# Fitting a minibinder to a CdiI immunity protein

The site on this target, a CdiI immunity protein domain-containing protein from Enterobacterales, posed a problem of mixed chemistry. Tyrosines and cysteines lay among acidic and basic side chains, so a binder had to cover nonpolar surface while compensating any polar group it took out of water.

Target sequence: MKIENVRYLLGCYFHQDWDCEASTDEGIMRLFVEKEQPEKVMLLKKEFEEILNSGEELTEDFLYENNGYYSPSADGLTVLQWFKKLNEAL

Starting minibinder, 89 residues: SSYRERLIEKGYDSEALEDLVDFLEDNGFEDHEIHRAVNIILFSDISDDNKDRAFERVIEVFEDDYEYYKDIDSMVLDVVEEYEELEAQ

Binding was never measured; every structure and outcome here came from computational prediction. Each mutant was made from, and compared with, the best design up to that point, called the reference.

## S2R and D73W

The mutant combining S2R and D73W was predicted to destabilize the complex. Binder Ser2, in a loop, had hydrogen-bonded to target Gln16, which arginine only grazed. On helix 5, tryptophan still lay against target Lys35 but could not reproduce the salt bridge of Asp73. Each change removed a polar interaction, and either could have been responsible.

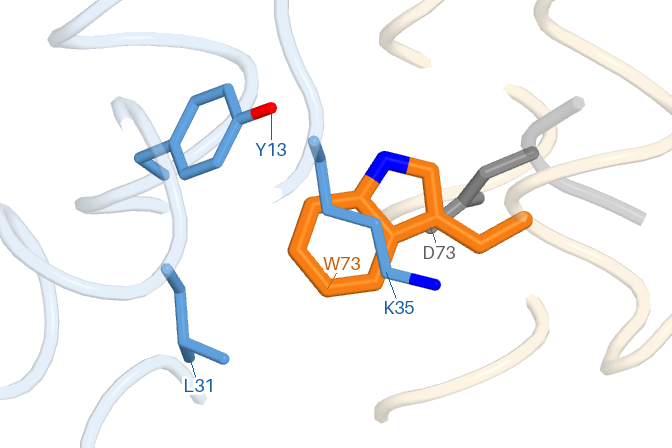
D73W beside target Tyr13, Leu31 and Lys35, with the old side chain gray, the new one orange and target residues blue. In every panel, a dashed line is a polar contact in that particular model; the text follows the consensus of the predictions, so the two can differ.

## H32Y and D73S

Predicted affinity fell with H32Y and D73S. His32, on binder helix 3, had rested against target Cys20 and Glu21 and hydrogen-bonded to the latter. Tyrosine kept the packing and reached target Asp17, but lost the bond. Serine, short and uncharged, gave up the salt bridge to target Lys35. The two effects could not be separated.

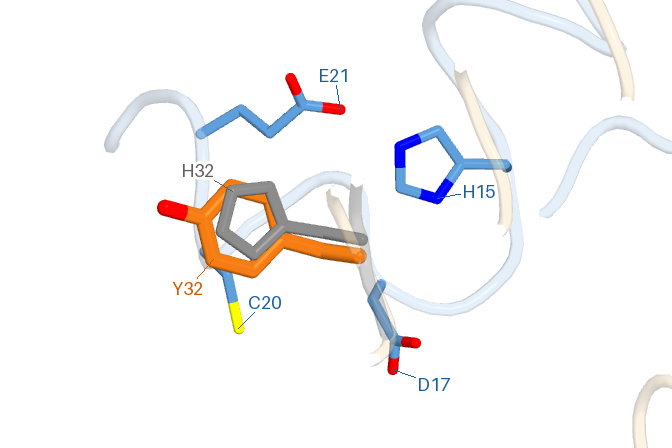
H32Y with target His15, Asp17, Cys20 and Glu21.

## R6K and N39L

R6K with N39L was inferior by the score. Arg6, on binder helix 1, had packed against and hydrogen-bonded to target Tyr64 and Tyr69, whereas lysine held only Tyr69. On helix 3, Asn39 had hydrogen-bonded to the backbone of target Gly11. Leucine touched target Cys12 and His15, but its hydrocarbon side chain could not replace that bond.

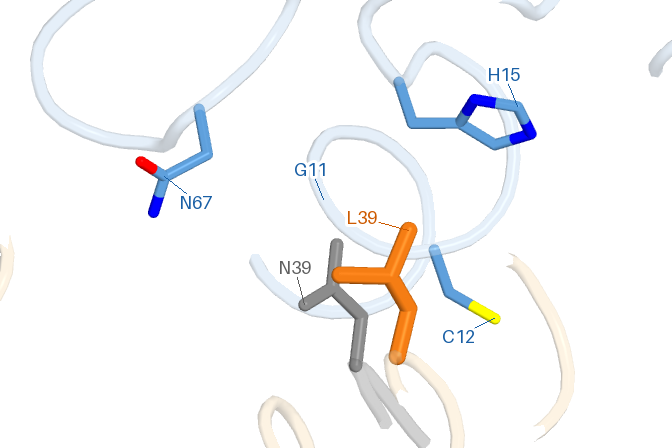
N39L among target Gly11, Cys12, His15 and Asn67.

## D73Q

D73Q alone left predicted affinity about level, and the reference stayed. Glutamine lost the salt bridge to target Lys35 but remained against that residue and added a hydrogen bond to target Tyr13. The charge at binder position 73 therefore seemed dispensable, at least when another polar contact took its place.

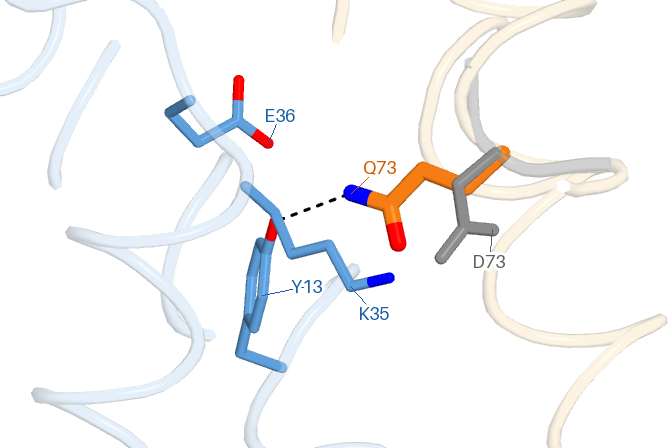
D73Q near target Tyr13, Lys35 and Glu36.

## F43P and L77Y

Together, F43P and L77Y were predicted to destabilize the complex severely. Binder Phe43 had covered target Arg7, Tyr8, Gly11, Asn66 and Asn67, while Leu77, on helix 5, had only skimmed the target. The mutant could not be placed reliably, so its contacts were unknown. Proline removed the aromatic ring and, lacking a backbone NH, may have distorted helix 3, although the bulkier Tyr77 could also have contributed.

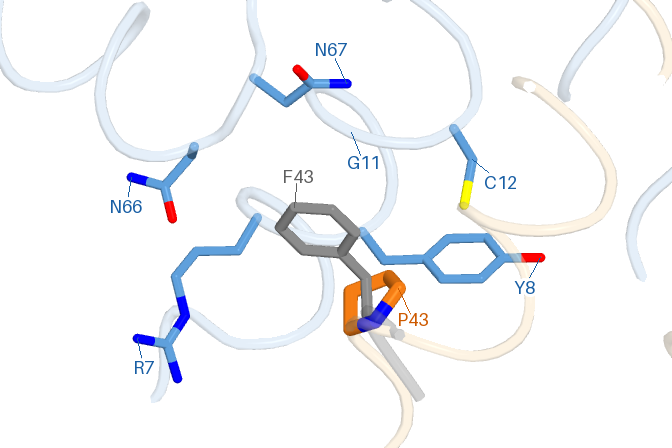
F43P laid onto the earlier design's pose, with target Arg7, Tyr8, Gly11, Cys12, Asn66 and Asn67.

## K10H

The single change K10H lowered predicted affinity. From binder helix 1, Lys10 had donated a hydrogen bond to the backbone of target Tyr64. Histidine, probably too short for that role, merely brushed target Asn67. The bond between binder His32 and target Glu21 also disappeared, while binder Lys70 gained a salt bridge to target Glu34.

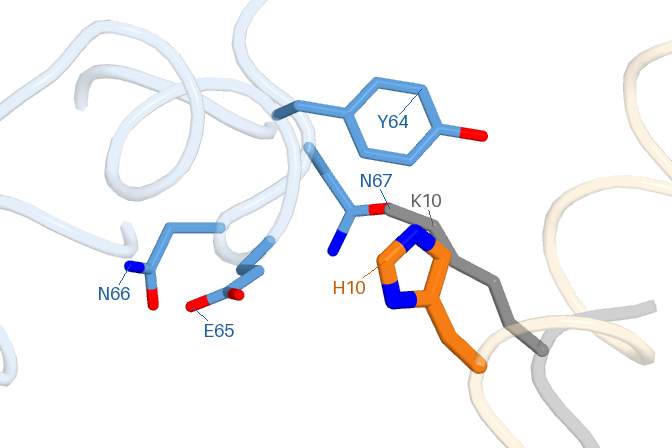
K10H alongside target Tyr64, Glu65, Asn66 and Asn67.

## S2L and H32Y

By the score, the mutant carrying S2L and H32Y was inferior. Leucine had no hydroxyl to continue the bond from Ser2 to target Gln16. Tyr32 again lay against target Cys20 and Glu21 without histidine's hydrogen bond. The repetition suggested that tyrosine suited this position poorly, though H32Y had not been tried alone.

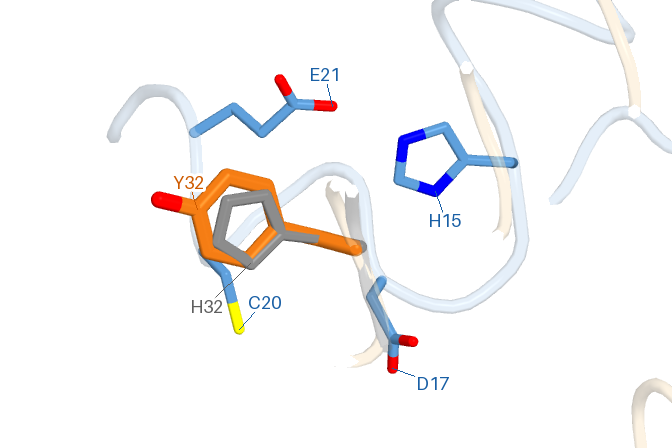
H32Y beside target His15, Asp17, Cys20 and Glu21.

## I40Y

Predicted affinity rose with I40Y, and this mutant became the reference. Ile40, on binder helix 3, had touched only target Cys12. Tyrosine extended that packing to target Tyr8 and Tyr13 and hydrogen-bonded to Tyr13. A ring with a polar tip plausibly suited this aromatic patch well enough to outweigh losses nearby, including the bond from binder Arg36 to the backbone of target Cys12.

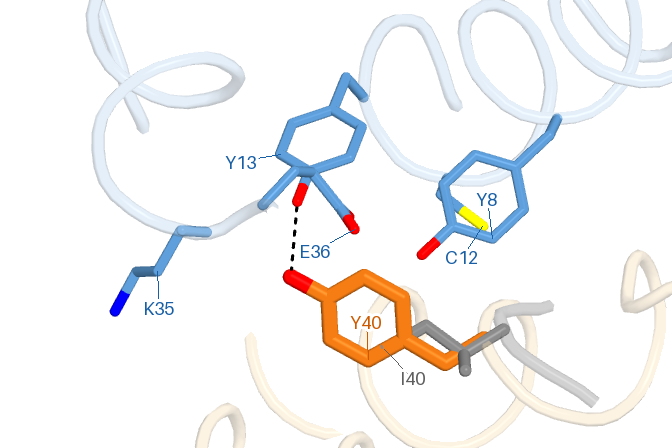
I40Y among target Tyr8, Cys12, Tyr13, Lys35 and Glu36.

## D45N and S74D

D45N with S74D was roughly equivalent by the score, and neither change was kept. Asparagine removed a negative charge from a binder loop close to target Glu4, but then scarcely touched that residue. Position 74, on helix 5, had no persistent target contact in either form. The apparent repulsion may have cost little, perhaps because water screened it.

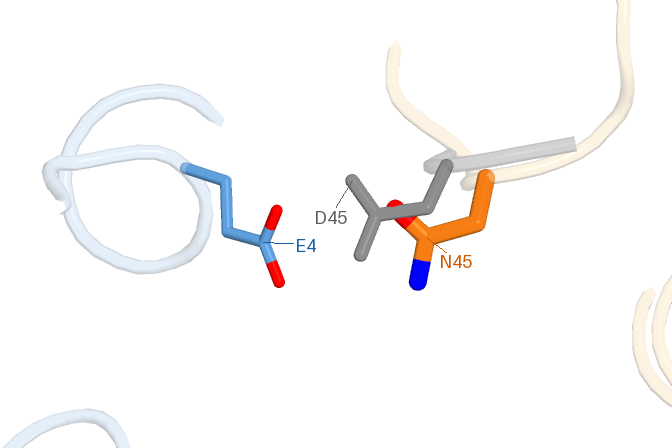
D45N next to target Glu4.

## Y40K

Y40K made predicted affinity fall steeply. The new contacts looked attractive and did not explain this: lysine hydrogen-bonded to target Tyr8 and Tyr13 and formed a salt bridge with target Glu36, although it no longer packed against Tyr13. One possible reason was the cost of stripping water from a charged amine in a largely nonpolar patch, which new polar bonds do not always repay.

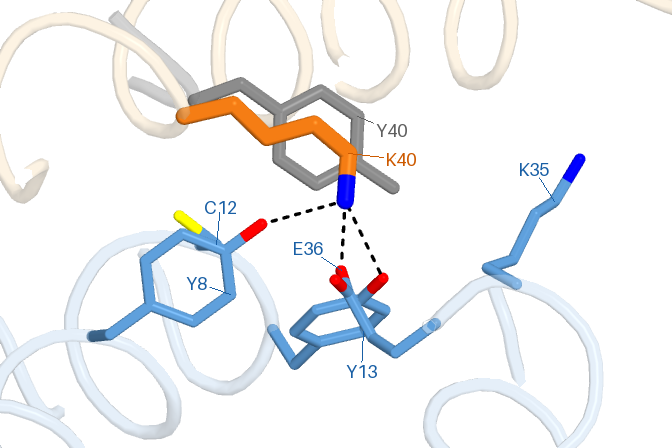
Y40K with target Tyr8, Cys12, Tyr13, Lys35 and Glu36.

## E33Q and H35E

E33Q and H35E, both on helix 3, were predicted to stabilize the complex and joined I40Y in the reference. Binder position 33 stayed in marginal contact with target Glu21. His35 had leaned on target His15 and hydrogen-bonded to target Asp17; glutamate instead bonded to His15 and the backbone of target Gln16. These bonds may have outweighed its proximity to the negative Asp17, but a contribution from E33Q could not be excluded.

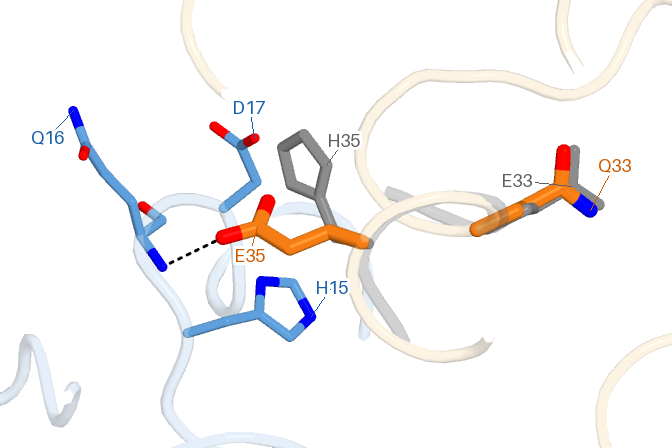
H35E and E33Q with target His15, Gln16 and Asp17.

## E35K and Y40L

Predicted affinity hardly moved with E35K and Y40L, so the reference stood. Lysine traded glutamate's hydrogen bonds for a salt bridge to target Asp17 and lay along target His15 and Gln16. Leucine retained contact with target Tyr8 and Cys12 but lost Tyr13. Either both changes were tolerated, or a gain from one concealed a loss from the other.

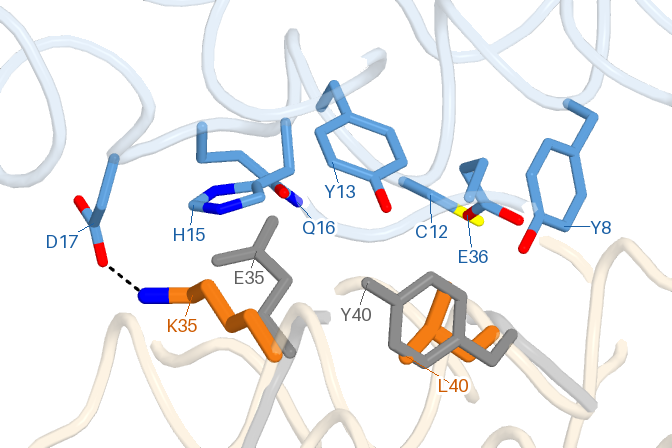
Y40L and E35K with target Tyr8, Cys12, Tyr13, His15, Gln16, Asp17 and Glu36.

## D13L and V21L

The mutant with D13L and V21L was superior by the score and became the reference. Neither binder position, 13 in a loop or 21 on helix 2, contacted the target consistently before or after. Elsewhere, the backbone of binder Ser1 gained a hydrogen bond to target Gln16 as binder Glu35 lost one. The contacts offered no clear explanation; the leucines may have altered the binder's own packing.

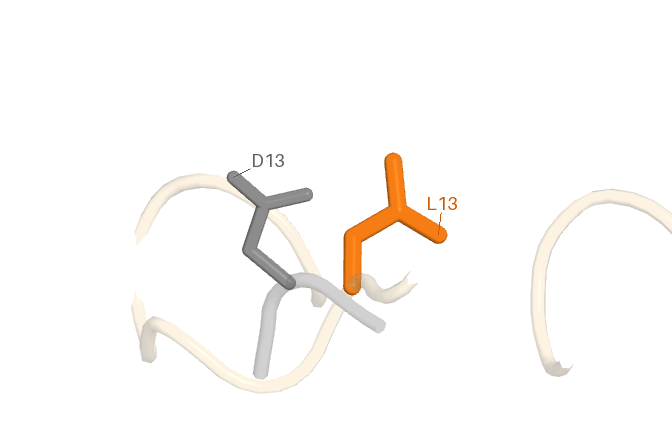
D13L, with no target residue close enough to be drawn.

## H32M and E81D

With H32M and E81D, predicted affinity fell sharply. Methionine still touched target Cys20 but lost both the packing and the hydrogen bond to target Glu21. Binder Arg36, one helical turn away, also stopped packing against target Cys12 and Tyr13. Asp81, on helix 5, made only glancing contact with target Gln37. Disruption around position 32 seemed the likelier cause, though the pairing left this unproven.

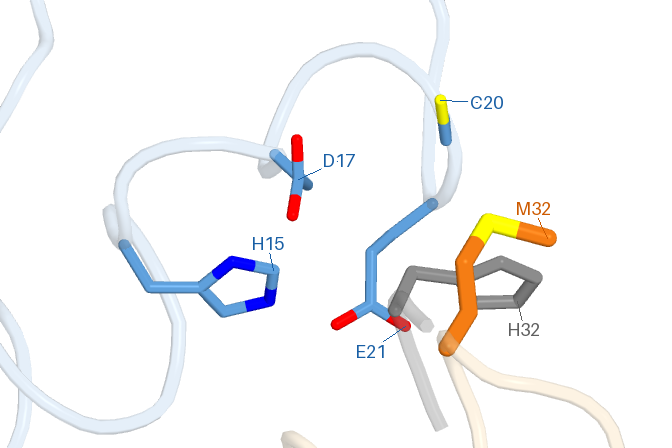
H32M near target His15, Asp17, Cys20 and Glu21.

## R36Y

R36Y was far inferior by the score. Binder Arg36 had done two jobs, packing against target Cys12 and Tyr13 while forming a salt bridge with target Glu21. With tyrosine, no dependable binding arrangement emerged. This isolated change suggested that a rigid, neutral ring could not substitute for arginine's reach and positive charge.

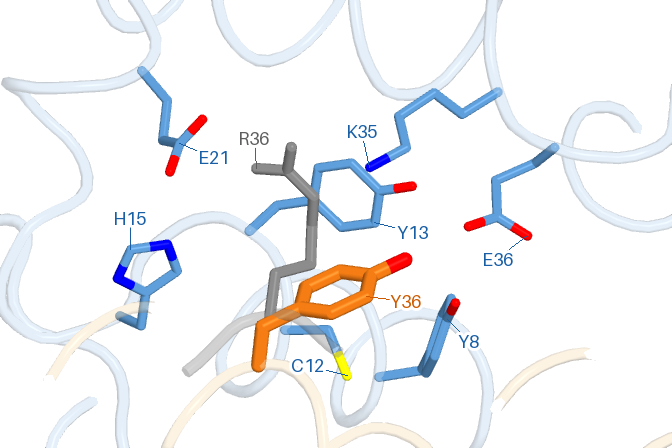
R36Y amid target Tyr8, Cys12, Tyr13, His15, Glu21, Lys35 and Glu36.

## D71Q and D73W

D71Q with D73W was predicted to destabilize the complex greatly. Binder Asp71, in a loop, and Asp73 had each formed a salt bridge with target Lys35, and the mutant's placement was too uncertain to reveal new contacts. Since D73Q had been tolerated, the cause might have been the loss of Asp71, the loss of both charges together, or tryptophan's bulk.

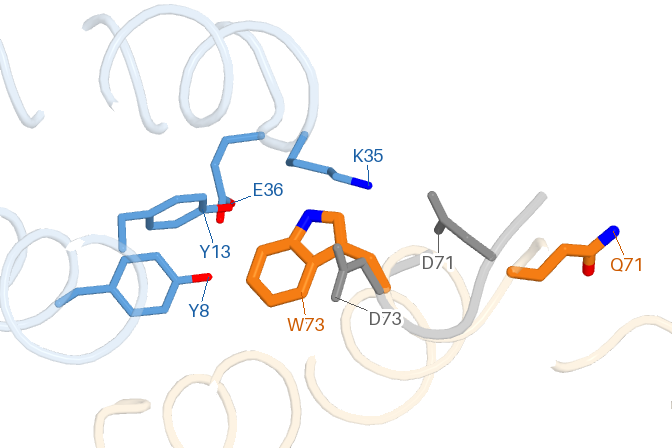
D73W and D71Q laid onto the earlier design's pose, with target Tyr8, Tyr13, Lys35 and Glu36.

## The resulting design

The best design overall carried D13L, V21L, E33Q, H35E and I40Y. It was far superior to the start by the score, and its interface was predicted with confidence.

Final sequence: SSYRERLIEKGYLSEALEDLLDFLEDNGFEDHQIERAVNYILFSDISDDNKDRAFERVIEVFEDDYEYYKDIDSMVLDVVEEYEELEAQ

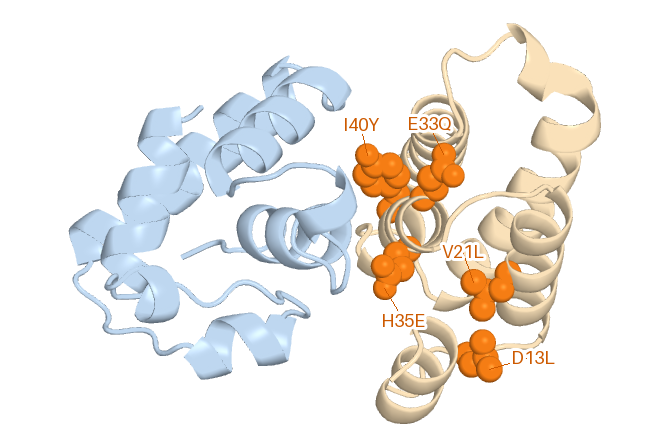
The whole final complex, with the target pale blue, the binder pale orange and side chains that differ from the start as orange spheres.

## What this target wanted from a binder

The predictions favored an interface carried by binder helix 3. Position 40 called for an uncharged side chain against target Tyr8, Cys12 and Tyr13: tyrosine surpassed isoleucine, and leucine was tolerated alongside E35K. Binder Arg36 linked that patch to target Glu21. On the less direct evidence of paired changes, the predictions also favored histidine at 32, asparagine at 39 for the target backbone, and an aromatic ring at 43. Position 35 accommodated either charge in the combinations tried.

Around this core, the favored binder kept the long Lys10 and acidic partners for target Lys35, although glutamine could stand in at 73. The predictions argued most clearly against lysine at 40 and tyrosine at 36. They also cautioned against proline in helix 3, removing both aspartates at 71 and 73, and exchanging the hydrogen bonds at 2, 32 or 39 for packing alone.